A tyrosine projecting from a helix marks this site on the ArnR1-like winged helix-turn-helix domain-containing protein of Acidilobus. Hydrophobic helical residues and several charged side chains make up much of the remaining surface. The binder is an antibody Fv. Every statement about binding comes from a prediction, and the structures too are computed rather than measured.

Target sequence: MEQVLSRSPPRSRLKIYYDVLKSIADENGRARFSHVLSSANLPYDRFIMYLSELEEKGFIIEERGNDGNYLVLTEKGMNFYRELRRMDYFLRGFGLSL

Starting design: VH: QVQLQESGPGLVKPSETLSLTCTVSGFSVSYYLLHWVRQAPGKGLEWLGVIFLGGGTSYNTPFTSRLTISVDTSKNQFSLKLSSVTAADTAVYYCARQGSMELEHWGQGTLVTVSS VL: EIVLTQSPDFQSVTPKEKVTITCRASQSVKNLLHWYQQKPDQSPKLLIKHASILESGIPSRFSGSGSGTDFTLTINSLEAEDAATYYCQQGLQLPLTFGQGTKLEIK

The prefixes H: and L: mark the binder's heavy and light chains, each numbered sequentially, and target residues carry no prefix. At the start, H:Leu33, H:Phe52 and L:Leu94 surround that tyrosine, Tyr44, and H:Gln98 hydrogen-bonds to it. CDR-H3 also reaches the strand residues Glu62, Arg64 and Asn69. Each trial applies its swaps to the running best, initially the starting design.

## Trial 1: H:S100R

The predicted verdict on H:S100R is strongly detrimental. In CDR-H3, H:Ser100 fits against Phe33 and hydrogen-bonds to Glu62. The variant has no reliable modelled placement, so crowding by the much longer arginine is only an inference.

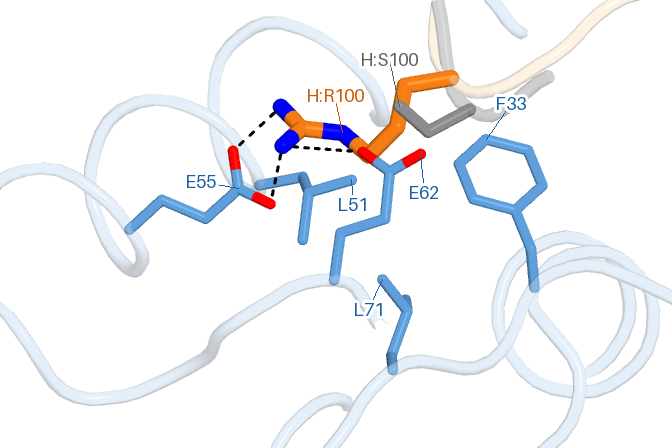
H:S100R near Phe33, Glu55 and Glu62, with the old side chain gray, the new one orange and target residues blue. These views use one predicted model apiece and draw its polar contacts as dashes; the text goes by what most predictions agree on, which may be fewer bonds.

## Trial 2: H:F52I+L:G91R

Judged against the running best, H:F52I+L:G91R has a far looser predicted hold on the target. H:Phe52 in CDR-H2 rests against Tyr44, while L:Gly91 in CDR-L3 grazes Ile48. A bulky, charged arginine may fit poorly beside that hydrophobic residue, but the new contacts are uncertain and neither swap is tested alone.

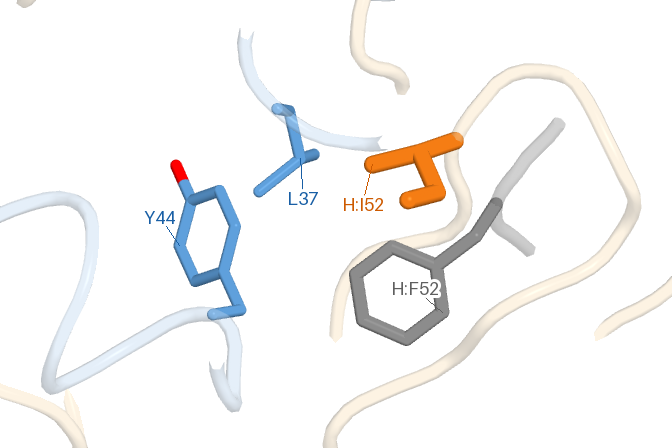
H:F52I beside Leu37 and Tyr44.

## Trial 3: H:Y32F+L:L32D

H:Y32F+L:L32D is expected to make the binder much less potent at binding than the running best. H:Tyr32 in CDR-H1 hydrogen-bonds to the Gly68 backbone, and L:Leu32 in CDR-L1 just reaches Ile48. Losing the hydroxyl or placing a charge near the isoleucine could each be costly, though no dependable complex emerges to distinguish them.

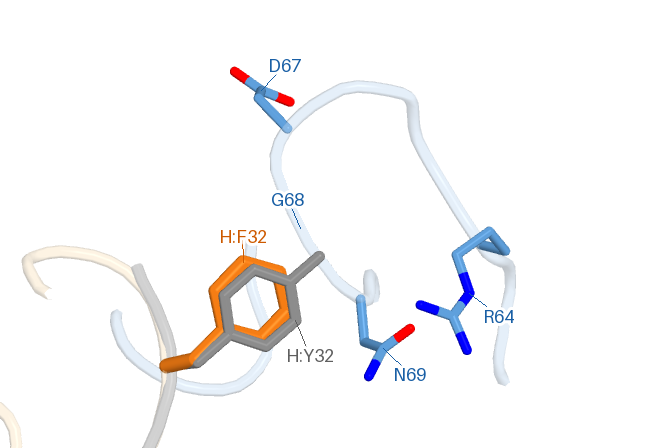
H:Y32F laid onto the earlier design's pose, near Arg64, Asp67, Gly68 and Asn69.

## Trial 4: L:Q93N

With L:Q93N on the binder, predicted binding is sharply down against the running best. L:Gln93 in CDR-L3 lies against Asp45. Asparagine keeps the amide but is a methylene shorter and may fall short of it. The variant cannot be placed with confidence, and this contact hardly explains so large a loss.

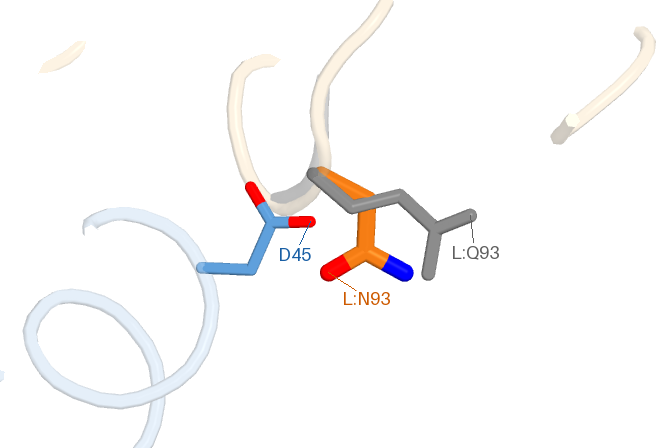
L:Q93N laid onto the earlier design's pose, beside Asp45.

## Trial 5: H:F52L

The computed verdict on H:F52L is inconsequential, and the swap is not kept. Leucine trades the ring's contact with Tyr44 for contacts with Ser34 and Leu37, while H:Leu33 now meets Phe33. The new packing plausibly offsets the old, suggesting that this position need not be aromatic.

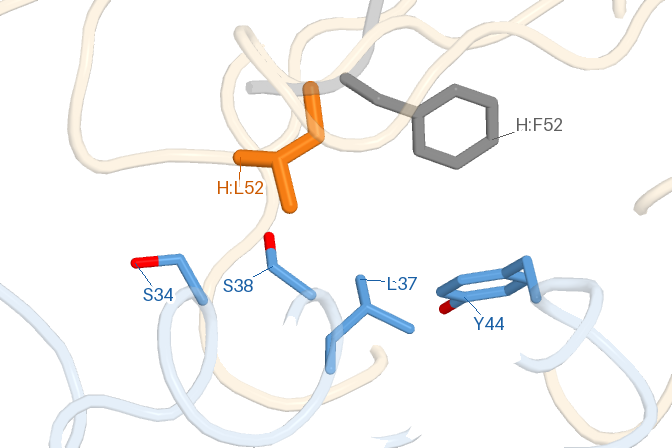
H:F52L among Ser34, Leu37, Ser38 and Tyr44.

## Trial 6: H:S100W

Compared with the running best, the H:S100W variant's modelled hold is looser. Tryptophan replaces the small hydroxyl side chain bonded to Glu62 with a large ring system. It may be too bulky here, although its own contacts remain unresolved.

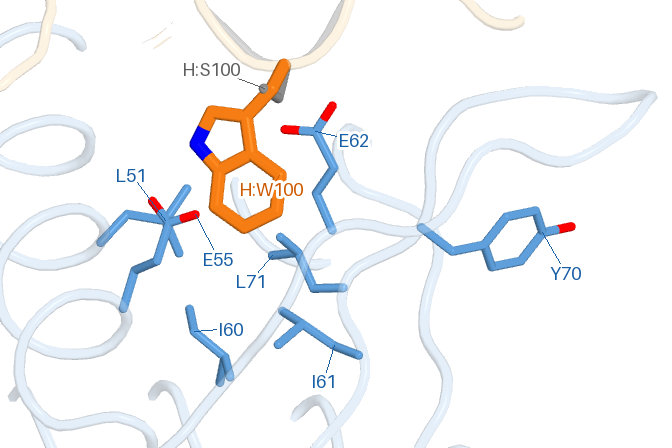
H:S100W near Leu51, Glu55, Glu62 and Leu71.

## Trial 7: H:Y32F+H:F52P

H:Y32F+H:F52P is predicted to leave binding far weaker than in the running best. The swaps remove the hydroxyl that bonds to Gly68 and the ring that meets Tyr44, and no trustworthy pose results. Both variants carrying H:Y32F fare badly, but each has a second swap that could be responsible.

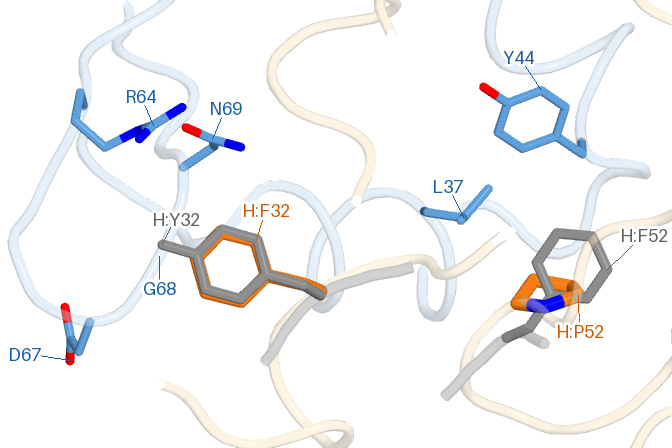
H:Y32F+H:F52P with Leu37, Tyr44, Asp67 and Gly68.

## Trial 8: H:L53P+H:M101R

With H:L53P+H:M101R, computed binding is up, and the pair enters the running best. H:Pro53 in CDR-H2 touches Ser34, as the leucine does. H:Arg101 in CDR-H3 keeps methionine's contacts with Ile48 and Leu51 and adds salt bridges to Glu55 and Glu62. Its aliphatic stem and positive tip suit a hydrophobic patch with an acidic rim. This is a plausible source of the gain, but the proline's share cannot be separated.

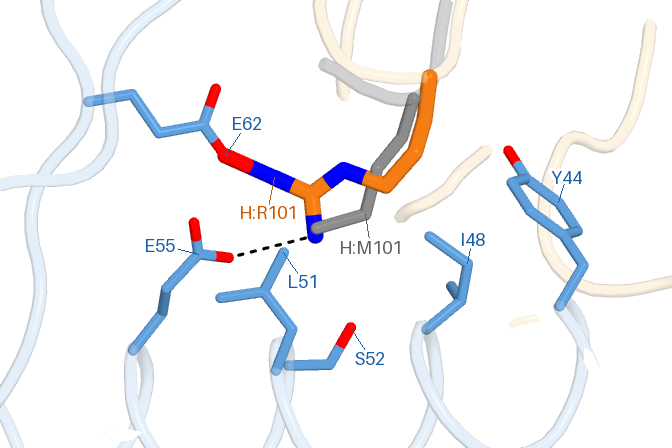
H:M101R among Ile48, Leu51, Glu55 and Glu62.

## Trial 9: H:R97Q

For H:R97Q, the predicted effect is negligible, and the running best stands. H:Arg97 in CDR-H3 sits near the similarly charged Arg64, whereas glutamine makes no lasting target contact. Relieving this apparent repulsion brings no evident benefit.

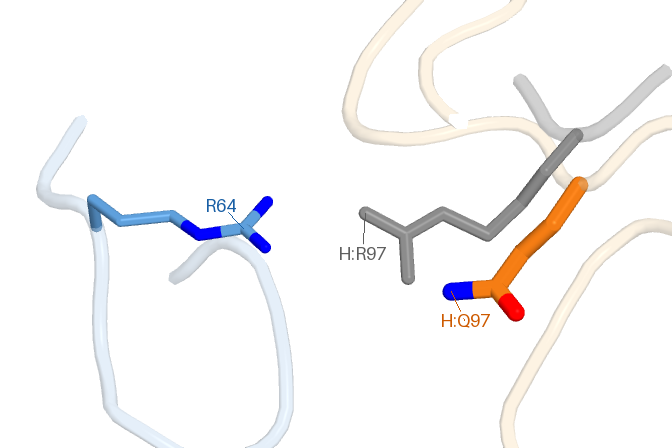
H:R97Q near Arg64.

## Trial 10: H:S100L+L:L94V

Set against the running best, H:S100L+L:L94V has a looser predicted grip. H:Leu100 touches Glu62, Arg64 and Asn69 but lacks serine's hydrogen bond. In CDR-L3, L:Val94 contacts Tyr44 and Asp45 without leucine's backbone hydrogen bond to Asp45, and L:Gln93 loses that residue too. Either lost bond could contribute.

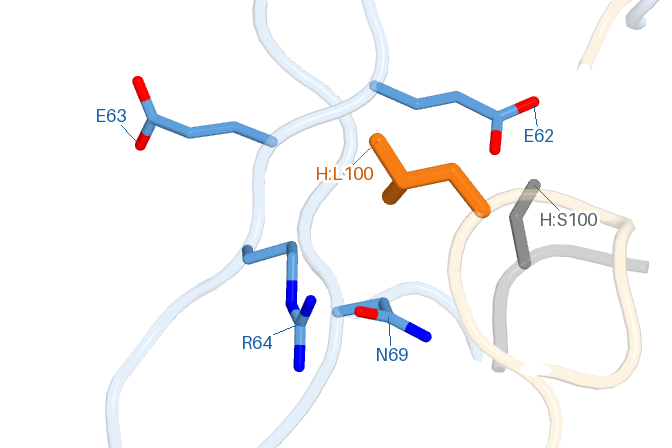
H:S100L beside Glu62, Arg64 and Asn69.

## Trial 11: H:Y31D

H:Y31D is expected to render the binder far more potent at binding, and it joins the running best. In CDR-H1, tyrosine leans on the loop residues Arg32 and Asp67, whereas aspartate hydrogen-bonds through its backbone to Ser34.

Elsewhere, H:Arg101 gains contact with Phe33, H:Glu104 bonds to Asn69 and L:His50 bonds to Glu62. H:Tyr32 no longer rests against Gly68, and Arg64 loses both its closeness to H:Arg97 and its salt bridge with H:Glu104. Such scattered changes suggest that the binder settles differently, so the gain need not come from the carboxylate itself.

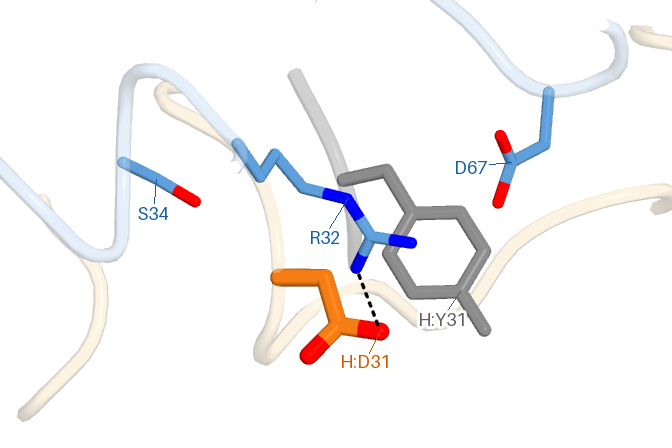
H:Y31D near Arg32, Ser34 and Asp67.

## Trial 12: H:G99D

With H:G99D, modelled binding rises above the running best, and the swap is carried forward. This CDR-H3 glycine only brushes Phe33 and Asn69, and aspartate is similarly marginal against Gly68 and Asn69. H:Tyr32 gains contact with Arg32, while L:Lys30 leaves Ser52 and L:His50 loses its bond to Glu62. These contacts do not clearly explain the improvement.

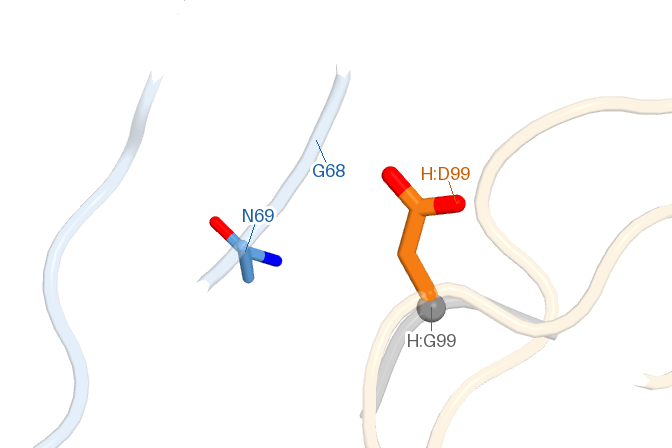
H:G99D beside Gly68 and Asn69.

## Trial 13: H:S100R

In this newer background, the computed verdict on H:S100R is again strongly detrimental. Arginine replaces serine's hydrogen bond to Glu62 with a salt bridge and also touches Asn69. H:Pro53 regains Ser34, but H:Arg101 loses Phe33. The long side chain may disturb its neighbor's fit by more than the charge pairing repays.

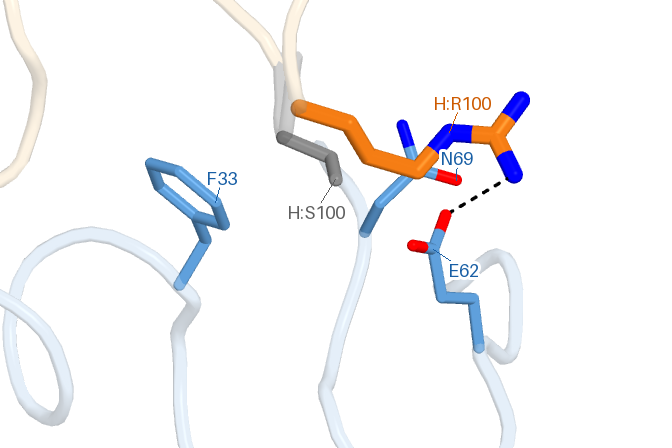
H:S100R with Phe33, Glu62 and Asn69.

## Trial 14: L:L94I

Judged against the running best, the L:L94I variant's predicted hold is neither firmer nor looser, so leucine stays. Isoleucine preserves both the Tyr44 contact and the backbone hydrogen bond to Asp45, which probably makes the isomers interchangeable here.

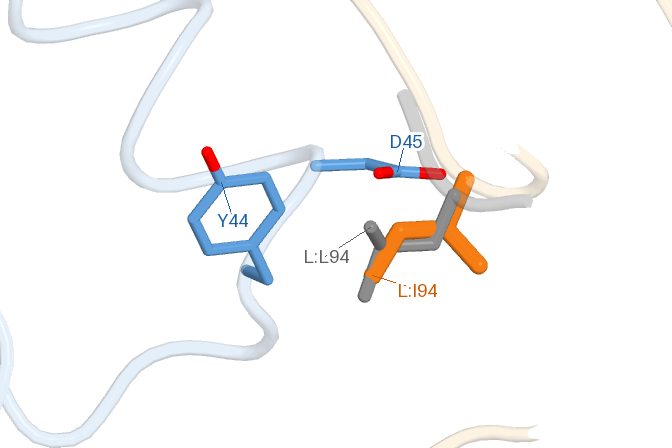
L:L94I beside Tyr44 and Asp45.

## Trial 15: H:D31Y+H:S100P

H:D31Y+H:S100P is predicted to leave binding about as strong as in the running best, and neither swap is kept. H:Tyr31 retains the backbone bond to Ser34 and takes over the Arg32 contact from H:Tyr32. H:Pro100 gives up the hydrogen bond to Glu62 but nestles against Phe33, Glu62 and Asn69. H:Pro53 also meets Ser34, and H:Asp99 closes on Asn69. The compact proline may offset the loss of H:Asp31, or that aspartate may matter less once the Ser34 bond is in place.

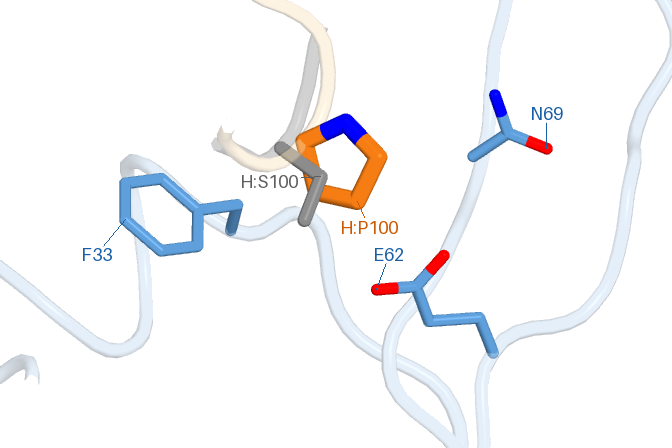
H:S100P among Phe33, Glu62 and Asn69.

## The overall best

The best design is that of trial 12, H:Y31D+H:L53P+H:G99D+H:M101R, whose predicted binding ranks far above that of the start.

Final design: VH: QVQLQESGPGLVKPSETLSLTCTVSGFSVSDYLLHWVRQAPGKGLEWLGVIFPGGGTSYNTPFTSRLTISVDTSKNQFSLKLSSVTAADTAVYYCARQDSRELEHWGQGTLVTVSS VL: EIVLTQSPDFQSVTPKEKVTITCRASQSVKNLLHWYQQKPDQSPKLLIKHASILESGIPSRFSGSGSGTDFTLTINSLEAEDAATYYCQQGLQLPLTFGQGTKLEIK

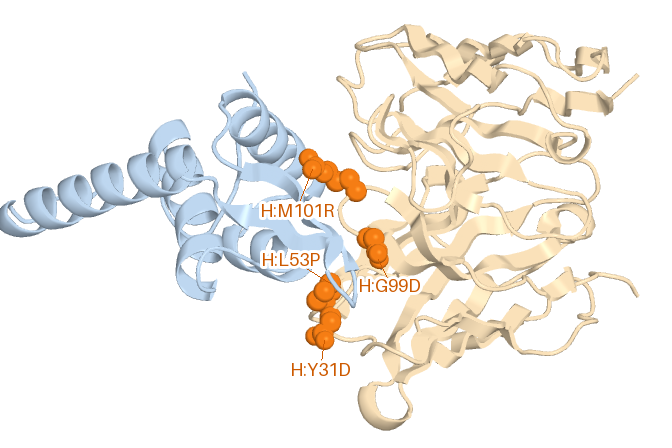
The final complex, with the target pale blue, the binder pale orange and side chains that differ from the start as orange spheres.

## What the target wants

The predictions favor a hydrophobic collar around Tyr44, formed by H:Leu33, H:Phe52 and L:Leu94, with a hydrogen bond from H:Gln98. Leucine is tolerated at H:52 and isoleucine at L:94, while L:93 prefers glutamine beside Asp45. The best models place arginine at H:101, spanning Phe33, Ile48 and Leu51 to reach Glu55 and Glu62, although it is tested only together with H:Pro53. Aspartate is favored at H:31, whose backbone bonds to Ser34, and, for unclear reasons, at H:99.

At H:100, the predictions favor a compact residue: serine bonded to Glu62, or possibly proline. They disfavor arginine and tryptophan there, perhaps leucine too, and asparagine at L:93. Removing the H:Tyr32 hydroxyl, putting isoleucine or proline at H:52, shortening L:94 to valine and adding charge at L:32 or L:91 also warrant caution, though that evidence comes only from paired swaps.